User: How does this 65-residue minibinder sit on its target, the ribonuclease VapC?

Target: MDSTPAANRGARHDRARERQASDCRRSCRGPRRVTTYVDSSALIKLYVREADSADAAEILNADPVLVTSWLTHVEVRRNLARLLEGVTLRRAQEVFEHDLDCMAMVNPDERMWRAAADIAEHLGVRTLDAVHLGTAQHLRIPSLTFCTFDLRQGQAARQLGMHVLGC

Starting design: MAEGMTKEEFIENAKKELEKIASEGGKVSDLIFFFEEKYQRALEHFDKEDALELLEFFVDVPEKI

Here is the predicted structure of the unmutated complex.
Amino acid sequence: MDSTPAANRGARHDRARERQASDCRRSCRGPRRVTTYVDSSALIKLYVREADSADAAEILNADPVLVTSWLTHVEVRRNLARLLEGVTLRRAQEVFEHDLDCMAMVNPDERMWRAAADIAEHLGVRTLDAVHLGTAQHLRIPSLTFCTFDLRQGQAARQLGMHVLGC
Amino acid sequence: MAEGMTKEEFIENAKKELEKIASEGGKVSDLIFFFEEKYQRALEHFDKEDALELLEFFVDVPEKI
């Protein structure tokens, strides 16, 4: 049985094609037009092959600019370390860190943290999933889409008035 | 610089805070504000790589309480 993690090879293949545009052809003149906030569970599918990794890649590669938060940096690092080891882990982390340079990274502010607490109390999502929702809710970006493959998080995002991709 | 605070001390202090939150009922809002504070403190007192490593220890904890 092939013991090589298929998810890593698949993730590298998909990201290798996108890395030819690693200079971020997207314009950075003036305020950026961002269209999709990416939850950590969706993003990790680019680096670890899962059943829905092809769907995640299609969604995430179609957008010129992705938004996420510092929490995503932490969560993806943690989950890669759980799922991979050795050279495979180091390569996945290198690709991930490179991809983050092409994303808009948000540092949650006081309003976003307060919203997260309210969401966690009232909408039945995991505590840290609420941080992503609170952050996205208060970015003040018209027509922001929320990308998640977690059904409960997606339902909460819709209740908050966001458009949802992935589920 | 967290005068005398090492990464190990950061983690041990955070564990004690979590035990207190759990003993008081484990309110979700307390867990959110706990993570907010640790997030801010780690970035304030440690370089980026160390802060990321420290926060990794606490990513799963809110789910367990």
């Amino acid at each position: 049985m092939d013991s090589t993690p298929a998810a890593n090879r698949g993730a590298r293949h998909d990201r290798a094609r996108e890395r030819q545009a690693s200079d971020c052809r997207r314009s950075c003149r003036g305020p950026r037009r961002v269209t999709t906030y990416v939850d950590s569970s969706a993003l990790i599918k680019l680096y670890v092959r899962e059943a829905d990794s092809a769907d995640a890649a299609e969604i995430l590669n179609a957008d010129p600019v992705l938004v996420t938060s510092w929490l995503t940096h932490v969560e993806v690092r943690r989950n890669l370390a759980r799922l991979l080891e050795g050279v495979t882990l180091r390569r996945a982390q290198e690709v991930f860190e490179h991809d983050l340079d092409c994303m808009a990274m948000v540092n949650p502010d006081e309003r976003m943290w307060r919203a997260a607490a309210d969401i966690a109390e009232h909408l039945g999502v995991r505590t840290l999933d609420a941080v992503h929702l609170g952050t996205a809710q208060h970015l003040r970006i018209p027509s922001l889409t929320f990308c998640t493959f977690d059904l409960r998080q997606g339902q909460a995002a819709r209740q908050l008035g966001m458009h949802v991709l992935g589920c | 610089m967290a005068e005398g605070m090492t990464k190990e001390e950061f983690i041990e202090n955070a564990k004690k805070e979590l035990e207190k939150i759990a003993s008081e009922g484990g309110k979700v809002s307390d867990l959110i504000f706990f993570f907010e504070e640790k997030y801010q403190r780690a970035l304030e007192h440690f370089d980026k790589e160390d802060a990321l490593e420290l926060l990794e220890f606490f990513v799963d904890v809110p789910e367990k309480i």

Reply: Its second and third helices lie across a mostly helical surface. Binder Ile32, Phe35 and Tyr39 cover the region around target Trp113, while binder Leu52, Leu55 and Val59 meet the helix bearing target Trp70 and Val74. Acidic binder residues pair with target arginines alongside. All structures and binding effects here are computed estimates, untested by experiment.

User: Call the best design at each point the template. Hypothetically, would Phe33Val make it worse at binding or better?

Reply: Worse, by prediction. The phenylalanine ring on helix 2 rests against target Ala117, which the shorter valine hardly reaches. Binder Tyr39 also loses its packing against target Trp70 and Pro108.

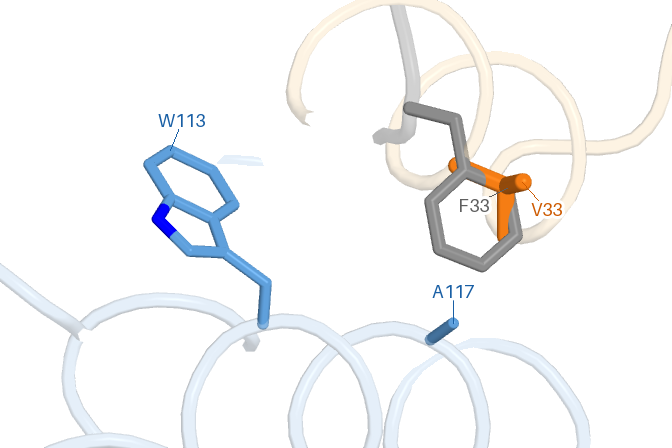
Phe33Val near target Trp113 and Ala117, with the old side chain gray, the new one orange and target residues blue. These views use one predicted model apiece and draw its polar contacts as dashes; the description keeps to bonds found in a majority of the models.

User: Should Glu36Ile be considered a gain-of-binding variant?

Reply: No, predicted binding falls sharply. Glu36 on helix 2 lies against target Trp113, whereas the isoleucine candidate cannot be placed reliably. A side chain branching close to the backbone may fit poorly there.

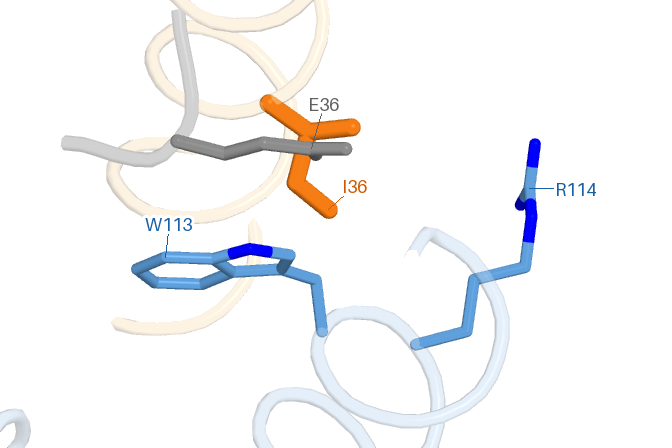
Glu36Ile beside target Trp113 and Arg114.

User: Would Glu49Asp bind better or worse than the template?

Reply: About the same, as modelled, so the template stays. The shorter acid on helix 3 gives up a salt bridge to target Arg77, suggesting that this pairing contributes little.

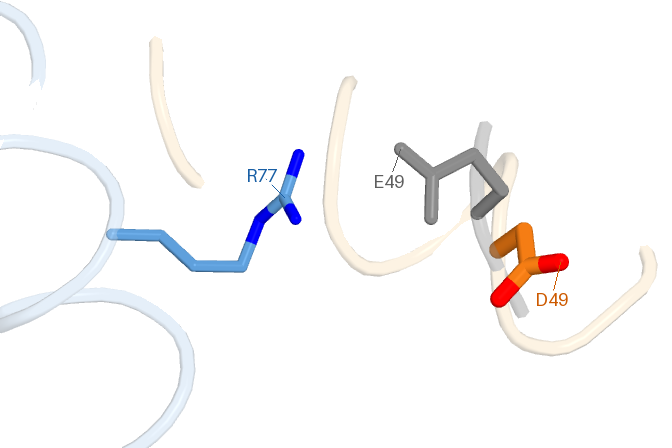
Glu49Asp beside target Arg77.

User: How is the thermodynamic favourability of binding affected by Val28Ser/Gln40Asn?

Reply: It is predicted to go up, and this candidate becomes the template. On helix 2, serine touches target Ala120 as valine does, and asparagine grazes target Trp113 as glutamine does. These contacts don't explain the gain, and neither replacement can be credited alone.

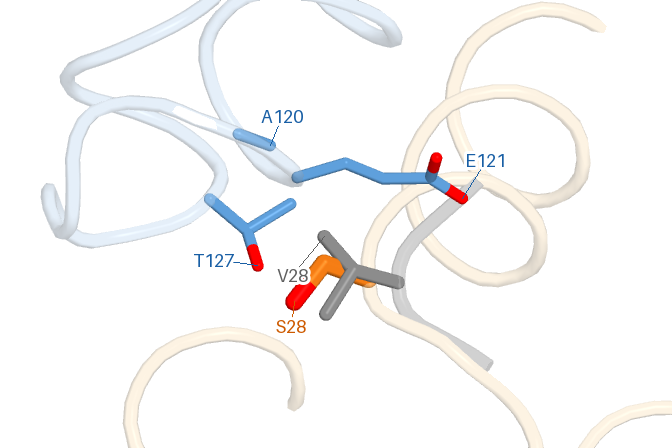
Val28Ser among target Ala120, Glu121 and Thr127.

User: Say what Glu36Gly does to the interaction.

Reply: It tightens the modelled interaction and is carried forward. Glycine scarcely touches target Trp113, but binder Ile32 now packs against that ring. Binder Ser28 trades target Ala120 for a hydrogen bond to target Thr127, while binder Ser29 loses its bond to target Glu121. Removing the side chain may let helix 2 settle more snugly.

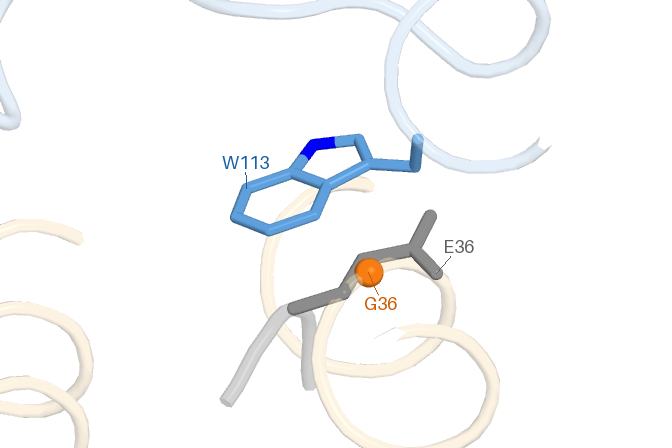
Glu36Gly beside target Trp113.

User: Does Val59Lys/Pro62Trp confer improved recognition of the target?

Reply: No, predicted recognition worsens greatly, with no dependable bound arrangement. In the template's helix 3, Val59 meets target Val74 and Glu75, and Pro62 meets target Thr127 and Leu128. Burying a charge or adding a bulky ring could each disrupt this patch, but their effects aren't separated.

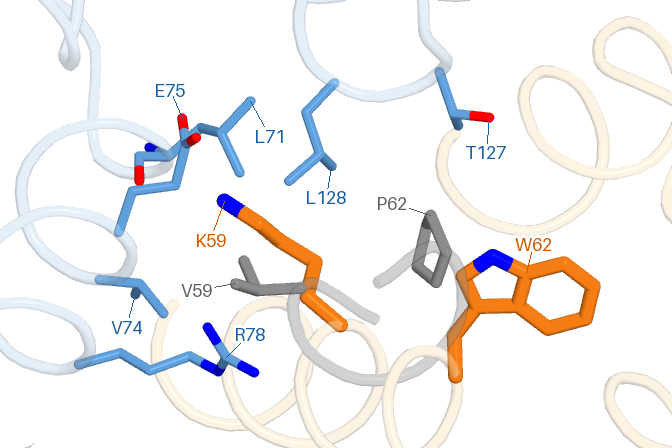
Val59Lys/Pro62Trp laid onto the template's pose, near target Val74, Glu75, Thr127 and Leu128.

User: Would Asp60Glu make the binder worse or better?

Reply: Neither, by prediction, so aspartate stays. Both acids lie against target Arg78 and form a salt bridge with it, the flexible arginine apparently accommodating either length.

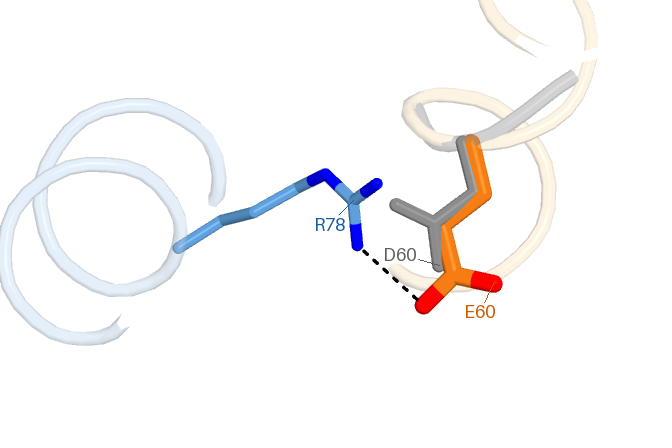
Asp60Glu beside target Arg78.

User: Does Ala14Val count as a gain-of-binding variant?

Reply: No, its computed effect is neutral, and it isn't kept. Neither residue at this helix 1 position makes lasting contact with the target. Binder Glu63 loses a salt bridge to target Arg78 without evident cost.

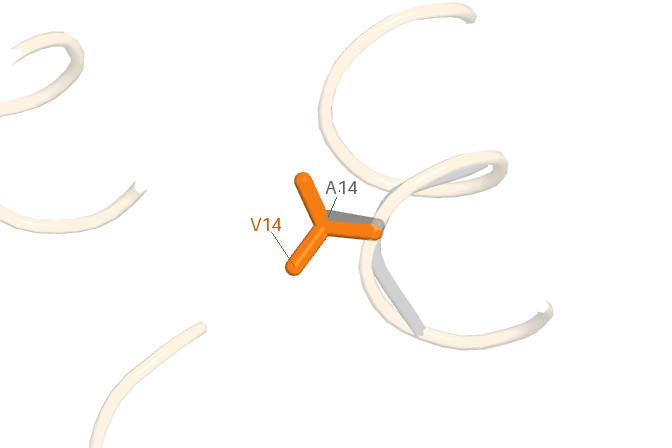
Ala14Val, with no target residue close enough to draw.

User: Would Ser28His/Gly36Tyr bind better or worse than the template?

Reply: Far worse, according to the prediction. Histidine keeps the hydrogen bond to target Thr127, and tyrosine adds packing against target Glu110 and Trp113. However, binder Tyr39 and Leu43 stop packing against target Asn107, and binder Leu52 leaves target Trp70. The added bulk may disturb the fit farther along.

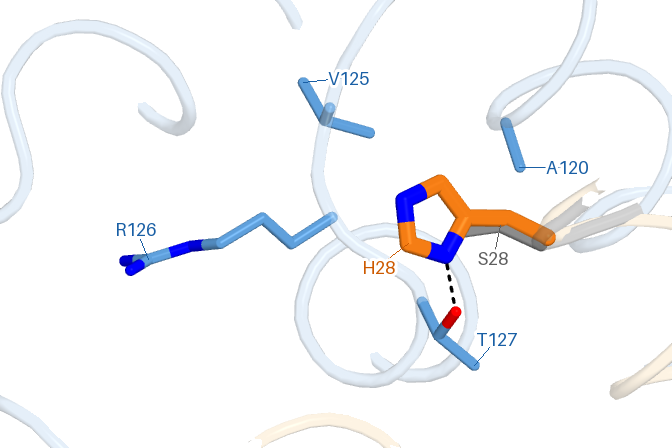
Ser28His among target Ala120, Val125, Arg126 and Thr127.

User: How does Leu55Val affect the favourability of binding?

Reply: It is expected to go down. Leucine on helix 3 spans target Trp70, Leu71 and Val74, whereas valine reaches only Val74. This hydrophobic patch seems to need the longer side chain.

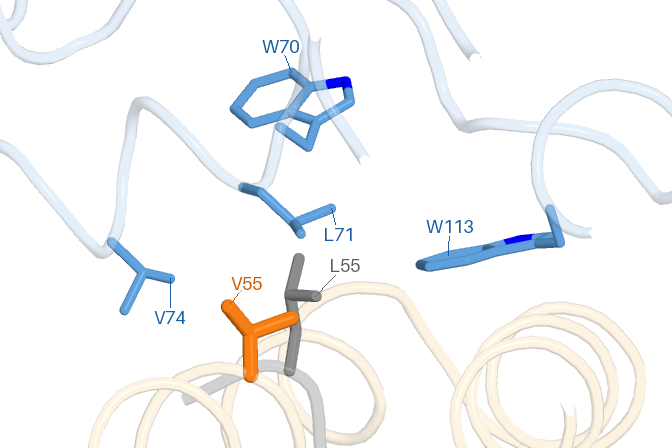
Leu55Val among target Trp70, Leu71, Val74 and Trp113.

User: Say what Gly36Tyr alone does to the interaction.

Reply: It greatly loosens the predicted interaction. Tyrosine again lies against target Glu110 and Trp113, but the binder shifts, and its Ser28, Ser29 and Ile32 lose packing against target Thr127, Ala117 and Val131, respectively. Tyrosine could therefore account for the paired candidate's result too. With glycine outperforming glutamate, and isoleucine and tyrosine both faring badly, position 36 probably has little room.

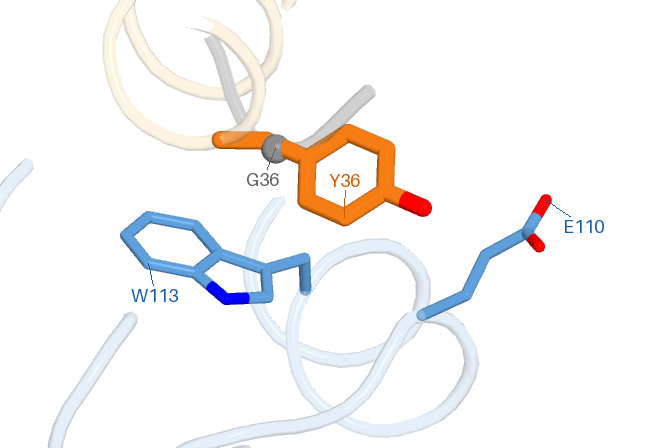
Gly36Tyr beside target Glu110 and Trp113.

User: Does Phe33Ile/Glu63Ala improve recognition?

Reply: No, modelled recognition is about the same, and the template stands. Isoleucine contacts target Arg114 and Ala117, where the template's phenylalanine only brushes Ala117. Alanine forfeits salt bridges to target Arg78 and Arg82. The replacements may offset each other, or both may matter little.

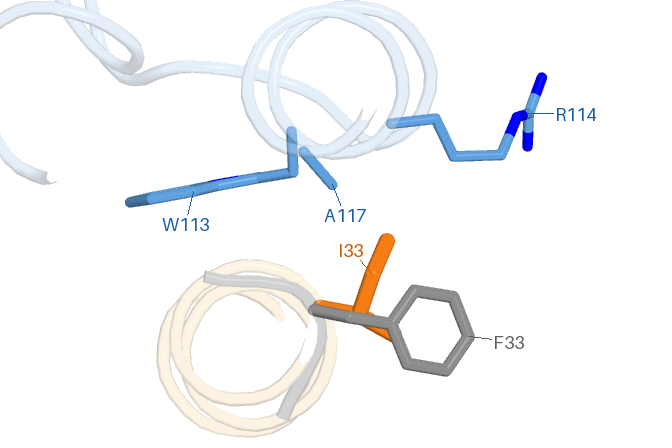
Phe33Ile near target Trp113, Arg114 and Ala117.

User: Hypothetically, would Leu31Tyr make binding worse or better?

Reply: Much worse, by prediction. Neither residue at this helix 2 position steadily touches the target, so direct contacts offer no explanation. Binder Ser28, Leu43 and Leu52 lose packing while binder Phe33 and Phe35 gain some, so the larger ring may alter how the binder's helices sit.

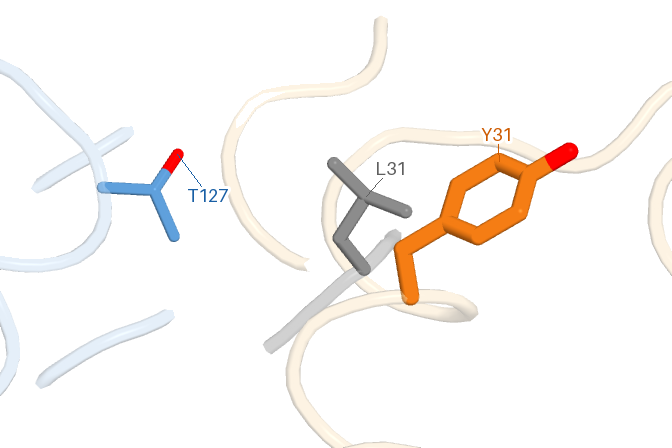
Leu31Tyr near target Thr127.

User: Should Ile32Met be considered a gain-of-binding variant?

Reply: No, it is predicted to lose binding. Both side chains reach from helix 2 to target Trp113, Ala116, Ala117, Thr127 and Val131, though binder Phe58 loses touch with Thr127. The contacts explain little, but the stiffer isoleucine may fit this pocket better than flexible methionine.

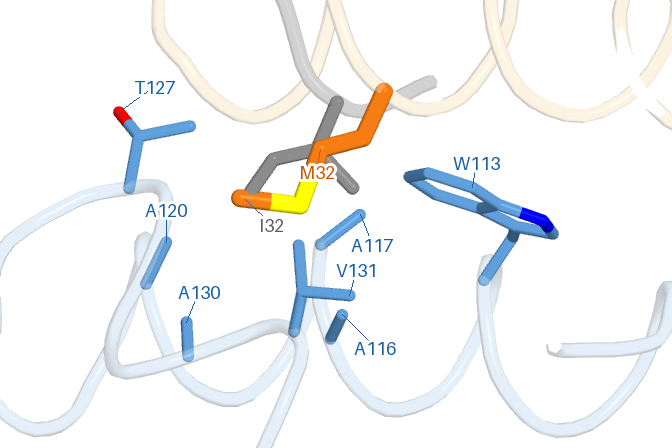
Ile32Met among target Trp113, Ala116, Ala117, Thr127 and Val131.

User: Would Ile32Ala/Phe58Met bind better or worse than the template?

Reply: Far worse, as modelled. Alanine retains only target Ala116 and Ala117. On helix 3, methionine keeps the phenylalanine's contacts with target Thr127 and Leu128 but misses Trp113 and Val131. Both replacements withdraw from the same hydrophobic surface, probably leaving it underfilled, though their shares of the loss are unknown.

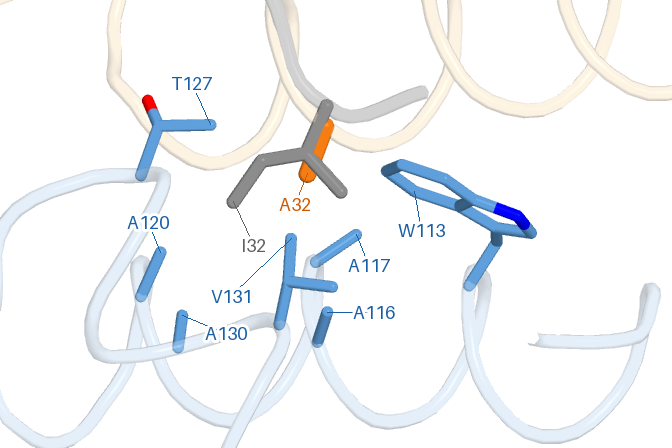
Ile32Ala among target Trp113, Ala116, Ala117, Thr127 and Val131.

User: How is the favourability of binding affected by Pro62Met?

Reply: It goes up in the prediction, and the replacement joins the template. Methionine meets target Thr127 and Leu128 just as proline does, while binder Phe58 loses contact with Thr127. No new partner explains the gain. Methionine may fit that surface more closely, or steady helix 3 by restoring the backbone hydrogen bond donor that proline lacks.

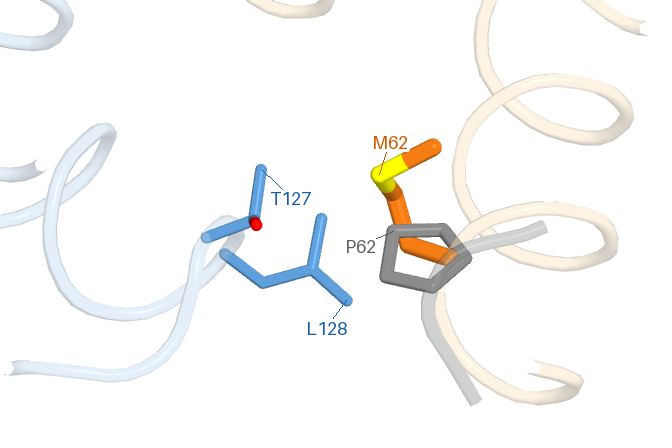
Pro62Met beside target Thr127 and Leu128.

User: Which design is best overall?

Reply: The one carrying Val28Ser/Glu36Gly/Gln40Asn/Pro62Met. It is predicted to bind far better than the start, with a confidently modelled interface in which binder Asn40 hydrogen bonds to the backbone of target Pro108.

Final design: MAEGMTKEEFIENAKKELEKIASEGGKSSDLIFFFGEKYNRALEHFDKEDALELLEFFVDVMEKI

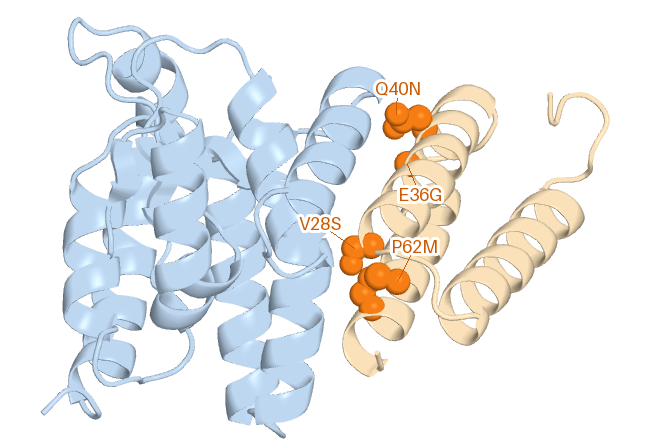
The final complex, with the target pale blue, the binder pale orange and side chains that differ from the start as orange spheres.

User: What does this target want from a binder?

Reply: The predictions favor a well-filled hydrophobic centre: branched Ile32 against target Trp113 and Val131, a full-length Leu55 across target Trp70, Leu71 and Val74, and Met62 on target Thr127 and Leu128. Binder Phe58 and Val59 add nonpolar packing, though neither is varied alone. Glycine is preferred at binder position 36, beside target Trp113.

Around this centre, binder Ser28, Tyr39 and Asn40 supply hydrogen bonds. The salt bridges look more forgiving, with either acid serving at position 60. The predictions argue against bulk at binder position 36, tyrosine at 31, methionine at 32, valine at 33 or 55, shrinking 32 and 58 together, and pairing lysine at 59 with tryptophan at 62.